# Changing a minibinder against a staphylococcal serine protease

The starting design was a helical minibinder of 71 residues, modelled against an S1C family serine protease from Staphylococcus, possibly a single domain of it.

Target sequence: MLAEELEKKGEIQYPNTGIGIKNVSDLLPYERNLLKVPEDVQNGIVVEKLKENGLGKKSGLKIGDVVVELDSKSIQNNLQYRQIIFNHRQDLKTLSAKIYREGKSQEIKIKLK

Starting design: SEEERERIRRERETFKRLVAEFEEELRRAGPSRSNQEYAEYGKRLAAQLNPDSRFYGRLLRVFLDRIRAAQ

Modelled complex:
């Protein structure tokens, strides 16, 4: 009950970017292989889901992208990712992110609104 | 545009075919292939679809889900 309520509050409090994430460190070897996560990227979050009409997809994210920096801060896991998103939920329209896609790094701007 | 709609239609049909091929291989080979081998097969199938297609990420998601469900 309480854990479920906290999860619901967390979902309600977070911007709805339509981005499903998972810690890179939690991926099994075959999952890393299929998603083409670079071998030298051991931390960060991988995009596993993107809502078709969501802000994540509109920001240019693709499934398999690995976010390693957000708002100029290195991120290691989904908690850090979510904290940065939450901290800027009301004051920023976009956040800069460094991602790896197909083994190459690039910067994108993730829409929060 | 009509050209974009036709491209999307072709890519959707390719997506459906590739999903069906992957699902058939899962049924045919079952546990005789490792998860790593299925991941490699999935990547070979996905290479037939333009990486910029809206269906490319959906295809990877489907393959991932199917391998996980077979665990």
């Amino acid at each position: 009950m309480l854990a479920e309520e906290l999860e619901k509050k967390g979902e309600i409090q977070y911007p709805n970017t339509g981005i499903g994430i998972k810690n890179v460190s939690d991926l099994l070897p075959y999952e890393r292989n299929l998603l083409k996560v670079p071998e030298d990227v051991q931390n960060g979050i991988v995009v596993e889901k993107l809502k078709e009409n969501g802000l994540g997809k509109k920001s240019g994210l693709k499934i398999g992208d690995v976010v390693v920096e957000l708002d100029s801060k290195s991120i290691q896991n989904n908690l850090q990712y979510r904290q940065i998103i939450f901290n800027h939920r009301q004051d920023l329209k976009t956040l800069s992110a460094k991602i790896y896609r197909e083994g190459k790094s690039q910067e994108i701007k993730i829409k929060l609104k | 545009s009509e050209e974009e709609r036709e491209r999307i239609r072709r890519e959707r049909e390719t997506f459906k075919r590739l999903v069906a091929e992957f699902e058939e291989e899962l049924r045919r080979a079952g546990p005789s292939r490792s998860n790593q081998e299925y991941a490699e097969y999935g990547k070979r199938l996905a290479a037939q679809l333009n990486p910029d297609s809206r269906f490319y990420g959906r295809l990877l998601r489907v393959f991932l889900d199917r391998i996980r469900a077979a665990q």

The binder's second and third helices lay against a short target helix bearing Tyr30, Asn33 and Leu34. From the second helix, Ala39 packed against all three, while Gln36, Glu40 and Lys43 supplied hydrogen bonds. From the third, Phe63 and Leu64 covered the target's Leu34, Ile67 leaned on its Tyr30, and Arg61 and Arg68 formed salt bridges with its Glu48.

All structures and effects on binding described here came from computer prediction, not from experiments. Each mutant was built from, and compared with, the best design up to that point, called the parent.

## A39E

A39E was predicted to diminish binding greatly. Binder Ala39, in the second helix, had nestled among the target's Tyr30, Asn33 and Leu34, and with glutamate there the complex could not be modelled reliably. A longer, charged side chain probably found neither room nor enough water in this spot.

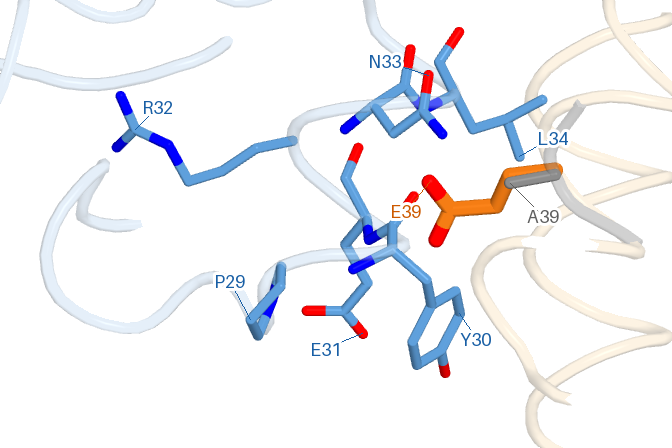
A39E overlaid on the parent's pose near target Tyr30, Asn33 and Leu34, with the old side chain gray, the new one orange and target residues blue. These views use one predicted model apiece and draw its polar contacts as dashes; the text counts only contacts that most of the models share.

## G42L

Predicted affinity fell sharply with G42L. Gly42, about a turn further along the binder's helix, had only grazed the target's Leu34, and the mutant had no dependable binding mode. The absence of a side chain may have been what let the helix approach so closely.

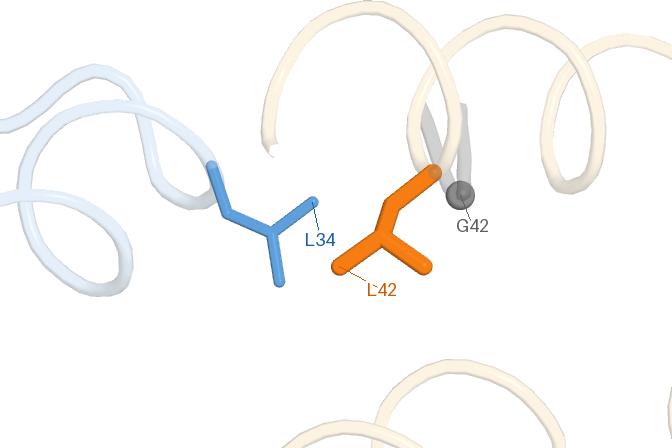
G42L beside target Leu34.

## Q36S and E40Y

The mutant with Q36S and E40Y was a far poorer predicted binder. In the parent's second helix, Gln36 had hydrogen-bonded to the backbone of target Tyr30 and rested on Asn33, to which binder Glu40 also hydrogen-bonded. No trustworthy arrangement emerged. Serine may have been too short or tyrosine too bulky to keep these bonds.

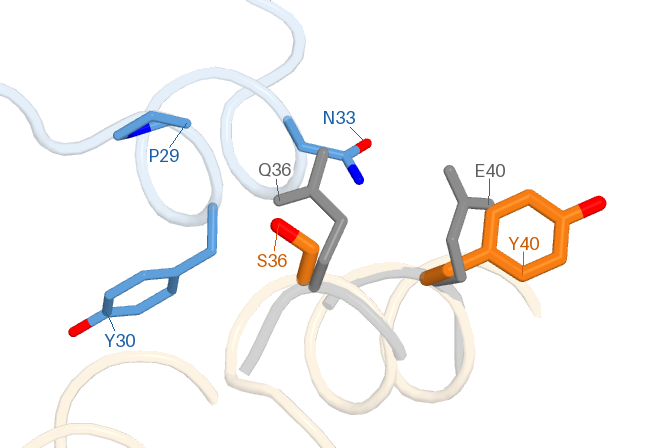
Q36S and E40Y overlaid on the parent's pose, with target Pro29, Tyr30 and Asn33.

## D52S and I67E

Together, D52S and I67E were computed to be highly unfavorable. The binder's loop residue Asp52 had formed a salt bridge with target Lys62, and Ile67 had packed against target Tyr30. The mutant's placement was uncertain. Removing a charge pair and putting an acid against an aromatic face could each have been costly.

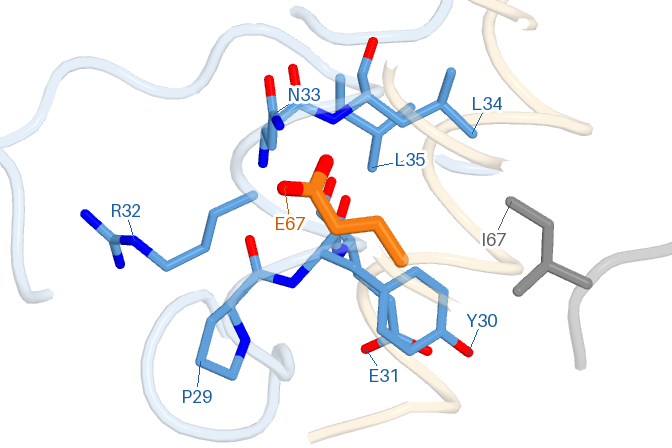
I67E overlaid on the parent's pose, near target Tyr30, Glu31 and Leu34.

## G57A and R58S

Predicted affinity decreased with G57A and R58S, both in the third helix. Alanine packed against the target's Ile63, which glycine had hardly reached, but serine gave up the salt bridge from Arg58 to target Glu52. Hydrogen bonds from binder Tyr56 to target Lys36 and from binder Arg61 to the Glu48 backbone also vanished. The added packing apparently did not offset the polar losses.

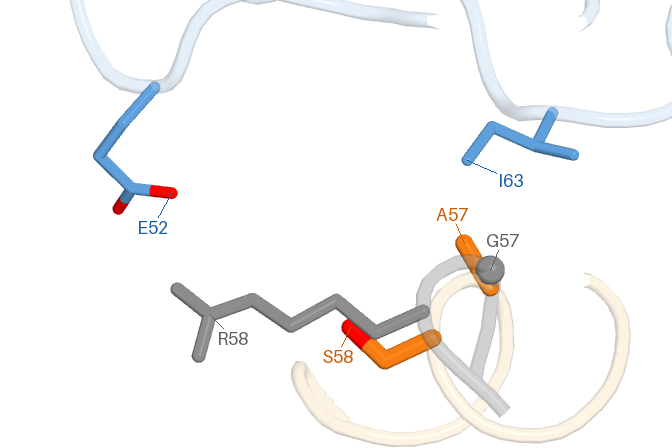
G57A and R58S with target Glu52 and Ile63.

## R54K and I67K

R54K with I67K made a much poorer predicted binder. In the binder's loop, Arg54 had brushed target Glu52 and Lys57, and lysine brushed only the latter. Lys67 still packed on target Tyr30, as isoleucine had. These small differences do not explain the drop, although a charged, flexible residue may be an inferior partner for that ring.

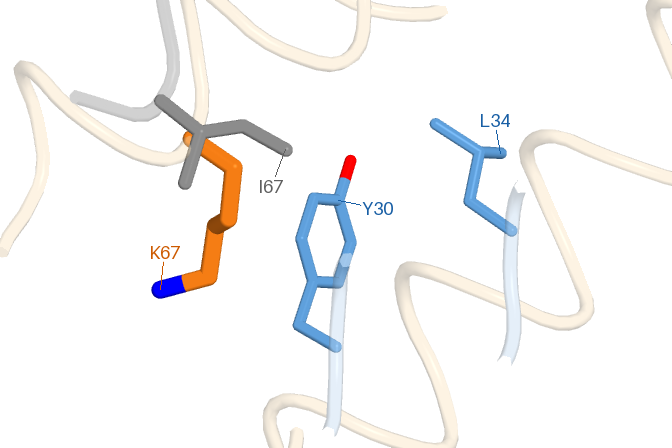
I67K beside target Tyr30 and Leu34.

## N50P and R68A

N50P and R68A left predicted affinity about the same. Binder loop position 50 made no lasting target contact before or after. Arg68 had bridged to the target's Glu31 and Glu48 while lying near the like charge of Lys22, whereas alanine merely skimmed Tyr30.

Elsewhere, binder Gln36 gained a hydrogen bond to target Asn33 and binder Leu60 met Leu34, while the binder's Asp52 and Tyr56 lost their polar partners. Gains and relief from repulsion may have balanced the losses. The parent was kept.

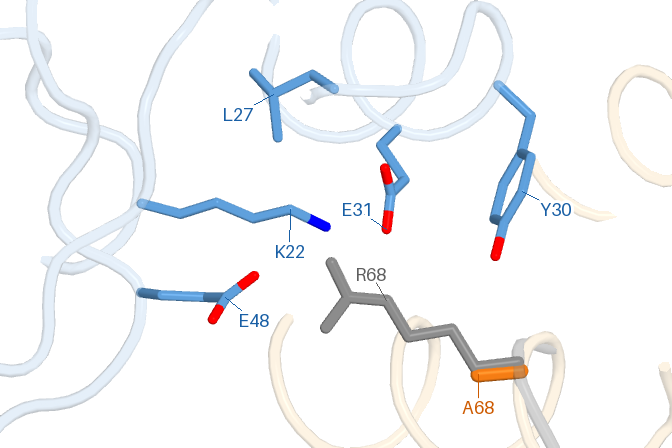
R68A with target Lys22, Tyr30, Glu31 and Glu48.

## R61K

R61K was computed to be roughly neutral and was not adopted. Binder Arg61 had held the target's Glu48 through a salt bridge and a backbone hydrogen bond, and had lain against Lys49. Lysine simply packed on both residues. A long, positive side chain seemed sufficient here, even without arginine's specific bonds.

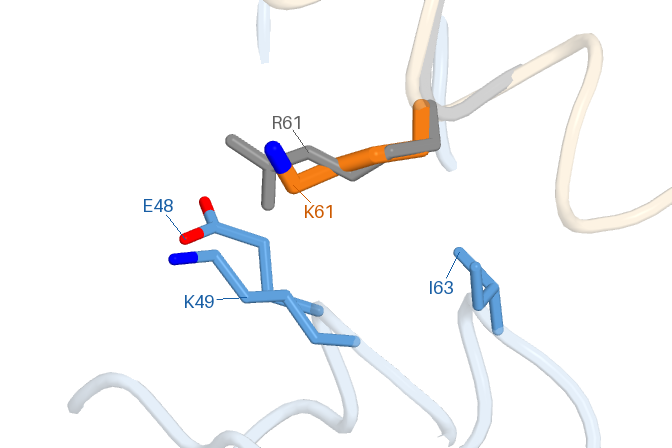
R61K with target Glu48, Lys49 and Ile63.

## A39Y

With A39Y, predicted affinity fell steeply. The snug fit of the binder's alanine against target Tyr30, Asn33 and Leu34 gave way to a complex with no reliable geometry. Tyrosine is uncharged, so this result alongside A39E pointed to size as a likely problem.

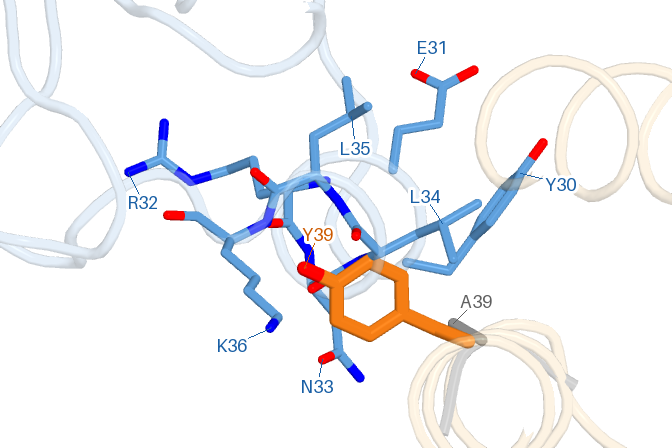
A39Y overlaid on the parent's pose, near target Tyr30, Asn33 and Leu34.

## G57A and R68Q

Combining G57A and R68Q was predicted to diminish binding severely. Binder Gly57 had lightly touched target Ile63, and glutamine lacks the charge with which Arg68 had paired with target Glu31 and Glu48. The mutant could not be placed with confidence. Since the R68A mutant had tolerated losing those bridges, their loss alone seems an incomplete explanation.

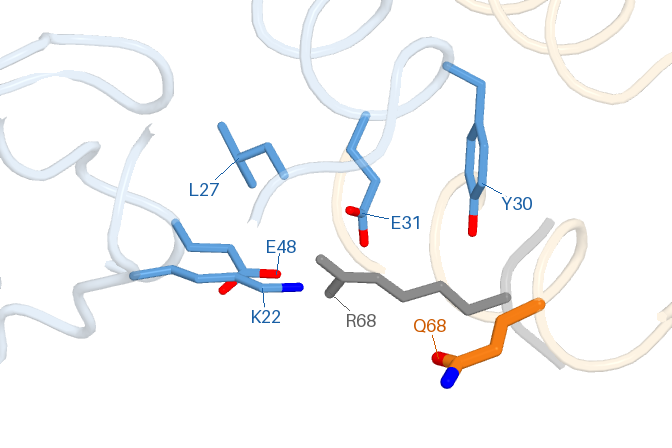
R68Q with target Lys22, Glu31 and Glu48.

## Y56F

Predicted affinity hardly moved with Y56F, and the parent stayed. Removing the hydroxyl from this third-helix residue ended its hydrogen bond to target Lys36 and left the ring just touching Glu102. The bond appeared to be worth little, perhaps because water could replace it.

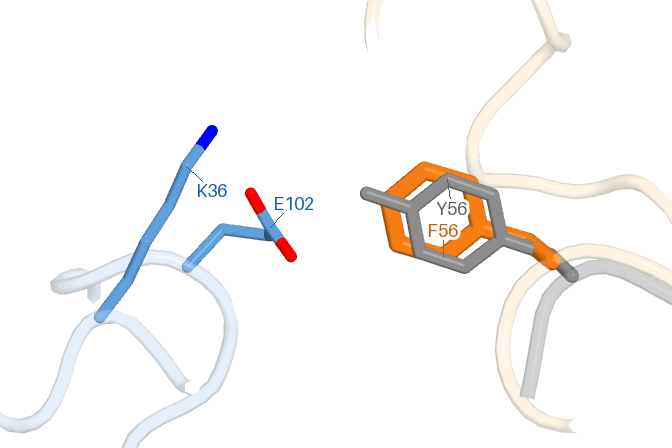
Y56F with target Lys36 and Glu102.

## Q36G and R68Y

Q36G and R68Y lowered predicted affinity by a wide margin. Glycine removed the binder side chain that had engaged target Tyr30 and Asn33, and it also tends to weaken helices. Tyrosine replaced the positive charge facing target Glu31 and Glu48 with a bulky ring. No credible pose remained, and either change could have been responsible.

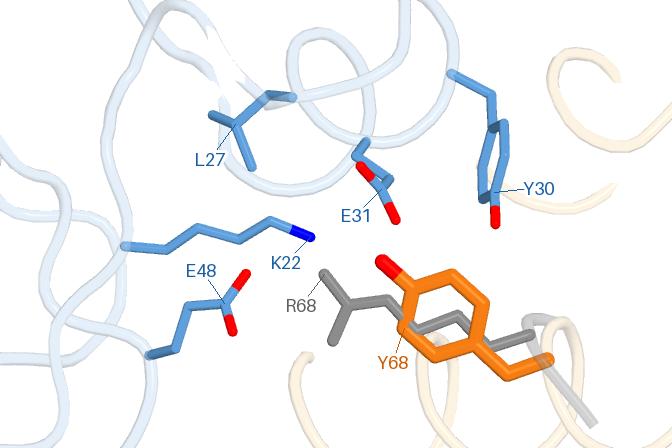
R68Y overlaid on the parent's pose, with target Lys22, Tyr30, Glu31 and Glu48.

## A39H

A39H was computed to be strongly unfavorable. Where the binder's methyl group had met target Tyr30, Asn33 and Leu34, histidine left the docking unresolved. Glutamate, tyrosine and histidine differ in chemistry but are all much larger than alanine, suggesting that this site had little spare room.

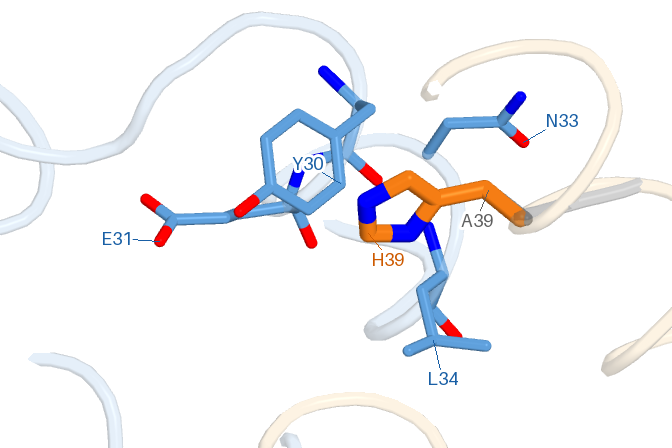
A39H overlaid on the parent's pose, with target Tyr30, Glu31, Asn33 and Leu34.

## I67L

Predicted affinity rose with I67L, and this mutant became the parent. Leucine packed on the target's Tyr30 as isoleucine had, and binder Gln36 gained a hydrogen bond to target Asn33. Leucine keeps the hydrophobic surface but branches further from the backbone, which generally suits a helix and may have fitted the ring better.

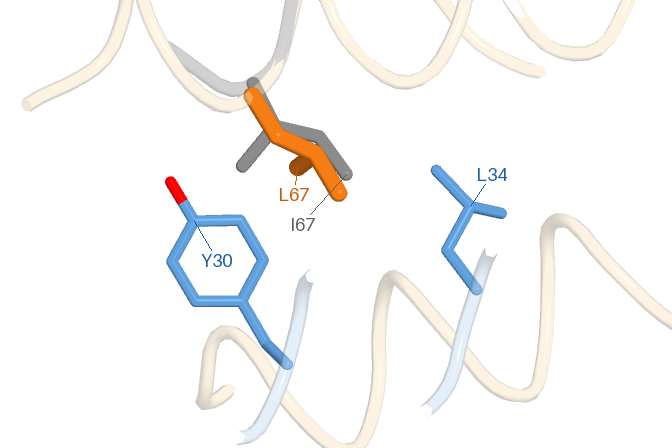
I67L beside target Tyr30 and Leu34.

## N35H and Y38L

N35H and Y38L were predicted to boost binding, and both were carried forward. In the second helix, His35 packed on target Tyr30 as asparagine had, possibly offering it a broader, aromatic surface. Position 38 had no persistent target contact as either residue, so any effect there was probably indirect. Binder Tyr56 also gained a hydrogen bond to target Glu102. The shares of the two changes could not be separated.

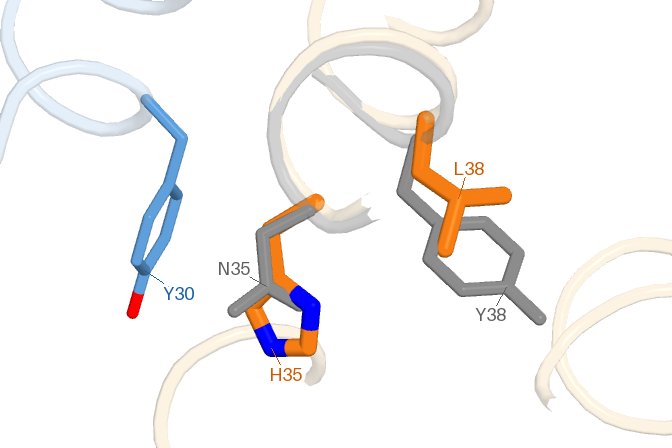
N35H and Y38L with target Tyr30.

## G57M and R68H

Predicted affinity decreased drastically with G57M and R68H, and no convincing complex formed. Methionine added bulk where binder Gly57 had skimmed target Ile63. Histidine, shorter and mostly neutral, was unlikely to reproduce the bridges from Arg68 to target Glu31 and Glu48. Every mutant altering position 57 had lost predicted affinity, though always in company with another change.

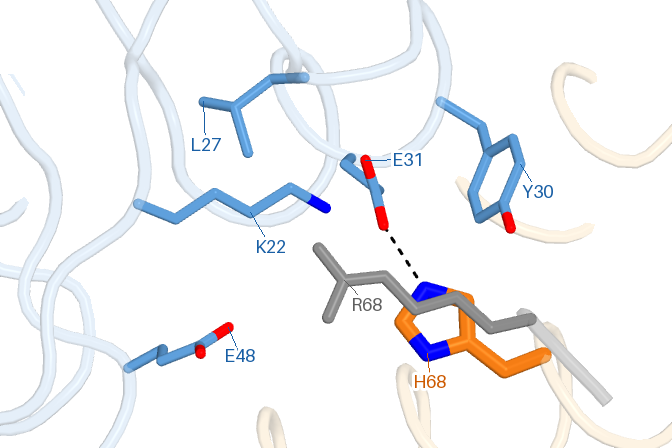
R68H with target Lys22, Glu31 and Glu48.

## A29G and A46L

A29G with A46L gave a better predicted binder, which became the new parent. Position 29, in the binder's first helix, stayed clear of the target. In the second helix, Leu46 just reached target Leu34, where alanine had made no regular contact.

Binder Leu60 now packed against the target's Leu34, Leu35 and Ile63, although Arg58 lost its bridge to target Glu52. The larger residue at 46 may have helped organize this hydrophobic cluster, but it was not tested without A29G.

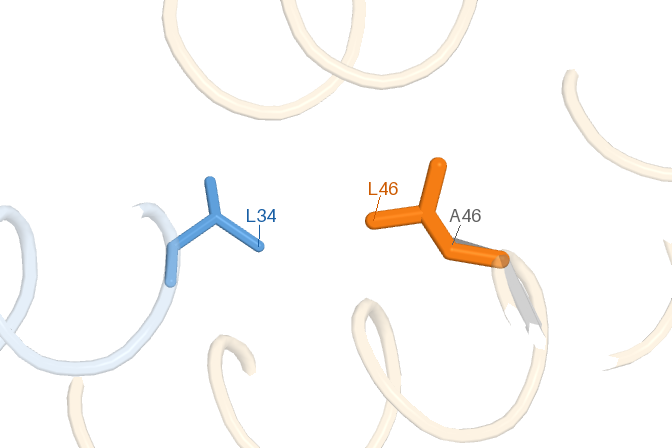
A46L beside target Leu34.

## H35Q and F63N

The H35Q and F63N mutant was a much weaker predicted binder, with no well-defined pose. Binder His35 had rested on target Tyr30 and Phe63 on target Leu34. Both rings became amides, and small, polar asparagine seems particularly ill suited to covering a leucine, though its effect was not isolated.

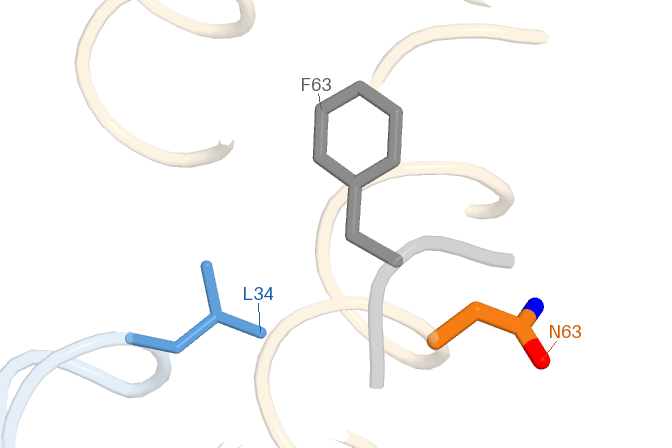
F63N overlaid on the parent's pose, beside target Leu34.

## K43F and R61N

K43F and R61N were predicted to diminish binding substantially. Binder Lys43 had hydrogen-bonded to target Asn33 and packed along Asn33, Leu34 and Lys36, whereas phenylalanine kept only Lys36. Asn61 lost arginine's bonds to target Glu48 and only grazed that region.

Binder Ala39 also parted from target Asn33, and Gln36 traded its Asn33 bond and Tyr30 packing for a bond to the Tyr30 backbone. Binder Arg58 regained its salt bridge, but that apparently could not make up for the loosened hold on the target's helix.

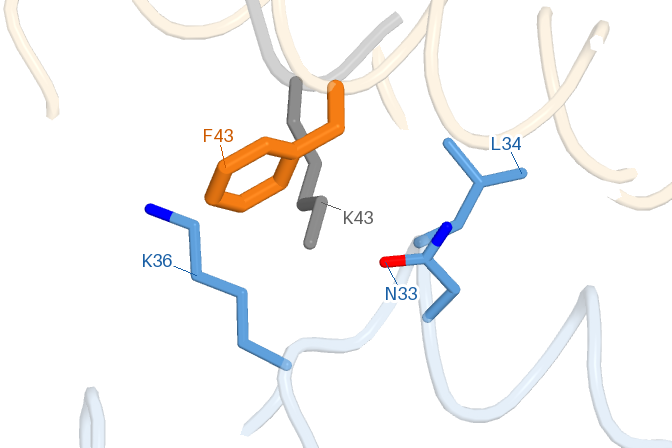
K43F with target Asn33, Leu34 and Lys36.

## The resulting design

The best design carried A29G, N35H, Y38L, A46L and I67L. Its predicted affinity was far higher than that of the starting design, and its interface was modelled with confidence.

Final design: SEEERERIRRERETFKRLVAEFEEELRRGGPSRSHQELAEYGKRLLAQLNPDSRFYGRLLRVFLDRLRAAQ

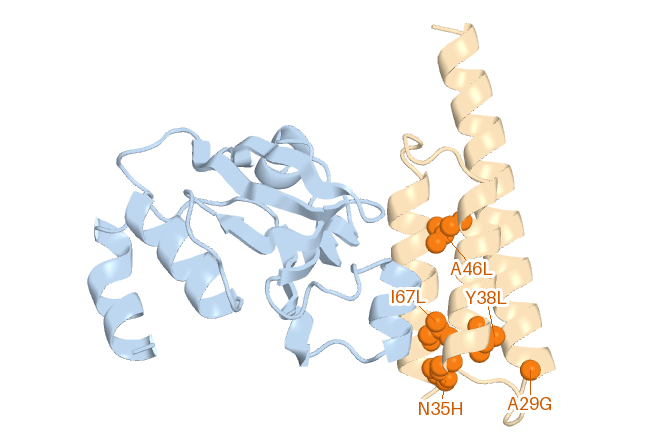
The whole final complex, with the target pale blue, the binder pale orange and side chains that differ from the start as orange spheres.

## What this target wants from a binder

The predictions favored close, mostly hydrophobic packing around the target's Tyr30 and Leu34. Binder His35, Gln36, Leu67 and Gln71 surrounded Tyr30, with leucine preferred to isoleucine at 67. Leu60, Phe63 and Leu64 covered Leu34, and the two leucines extended to Leu35. Mutants that put a charge at 67 or asparagine at 63 fared badly, although each carried a second change.

Where the binder's second helix pressed against the target, the models favored small residues: alanine at 39 and glycine at 42. Larger side chains there were the clearest thing to avoid, and glycine at 57 also looked worth keeping. Around the target's Asn33, the preferred arrangement kept the long, polar side chains of binder Gln36, Glu40 and Lys43.

The periphery appeared more forgiving. Either arginine or lysine served at binder position 61, facing target Glu48, and either tyrosine or phenylalanine at 56. Arg68 remained in the best design, yet its salt bridges could be lost in one mutant without a net predicted penalty. Overall, the predictions favored preserving the tight central fit and its hydrogen bonds to Asn33, with well-shaped nonpolar side chains around them.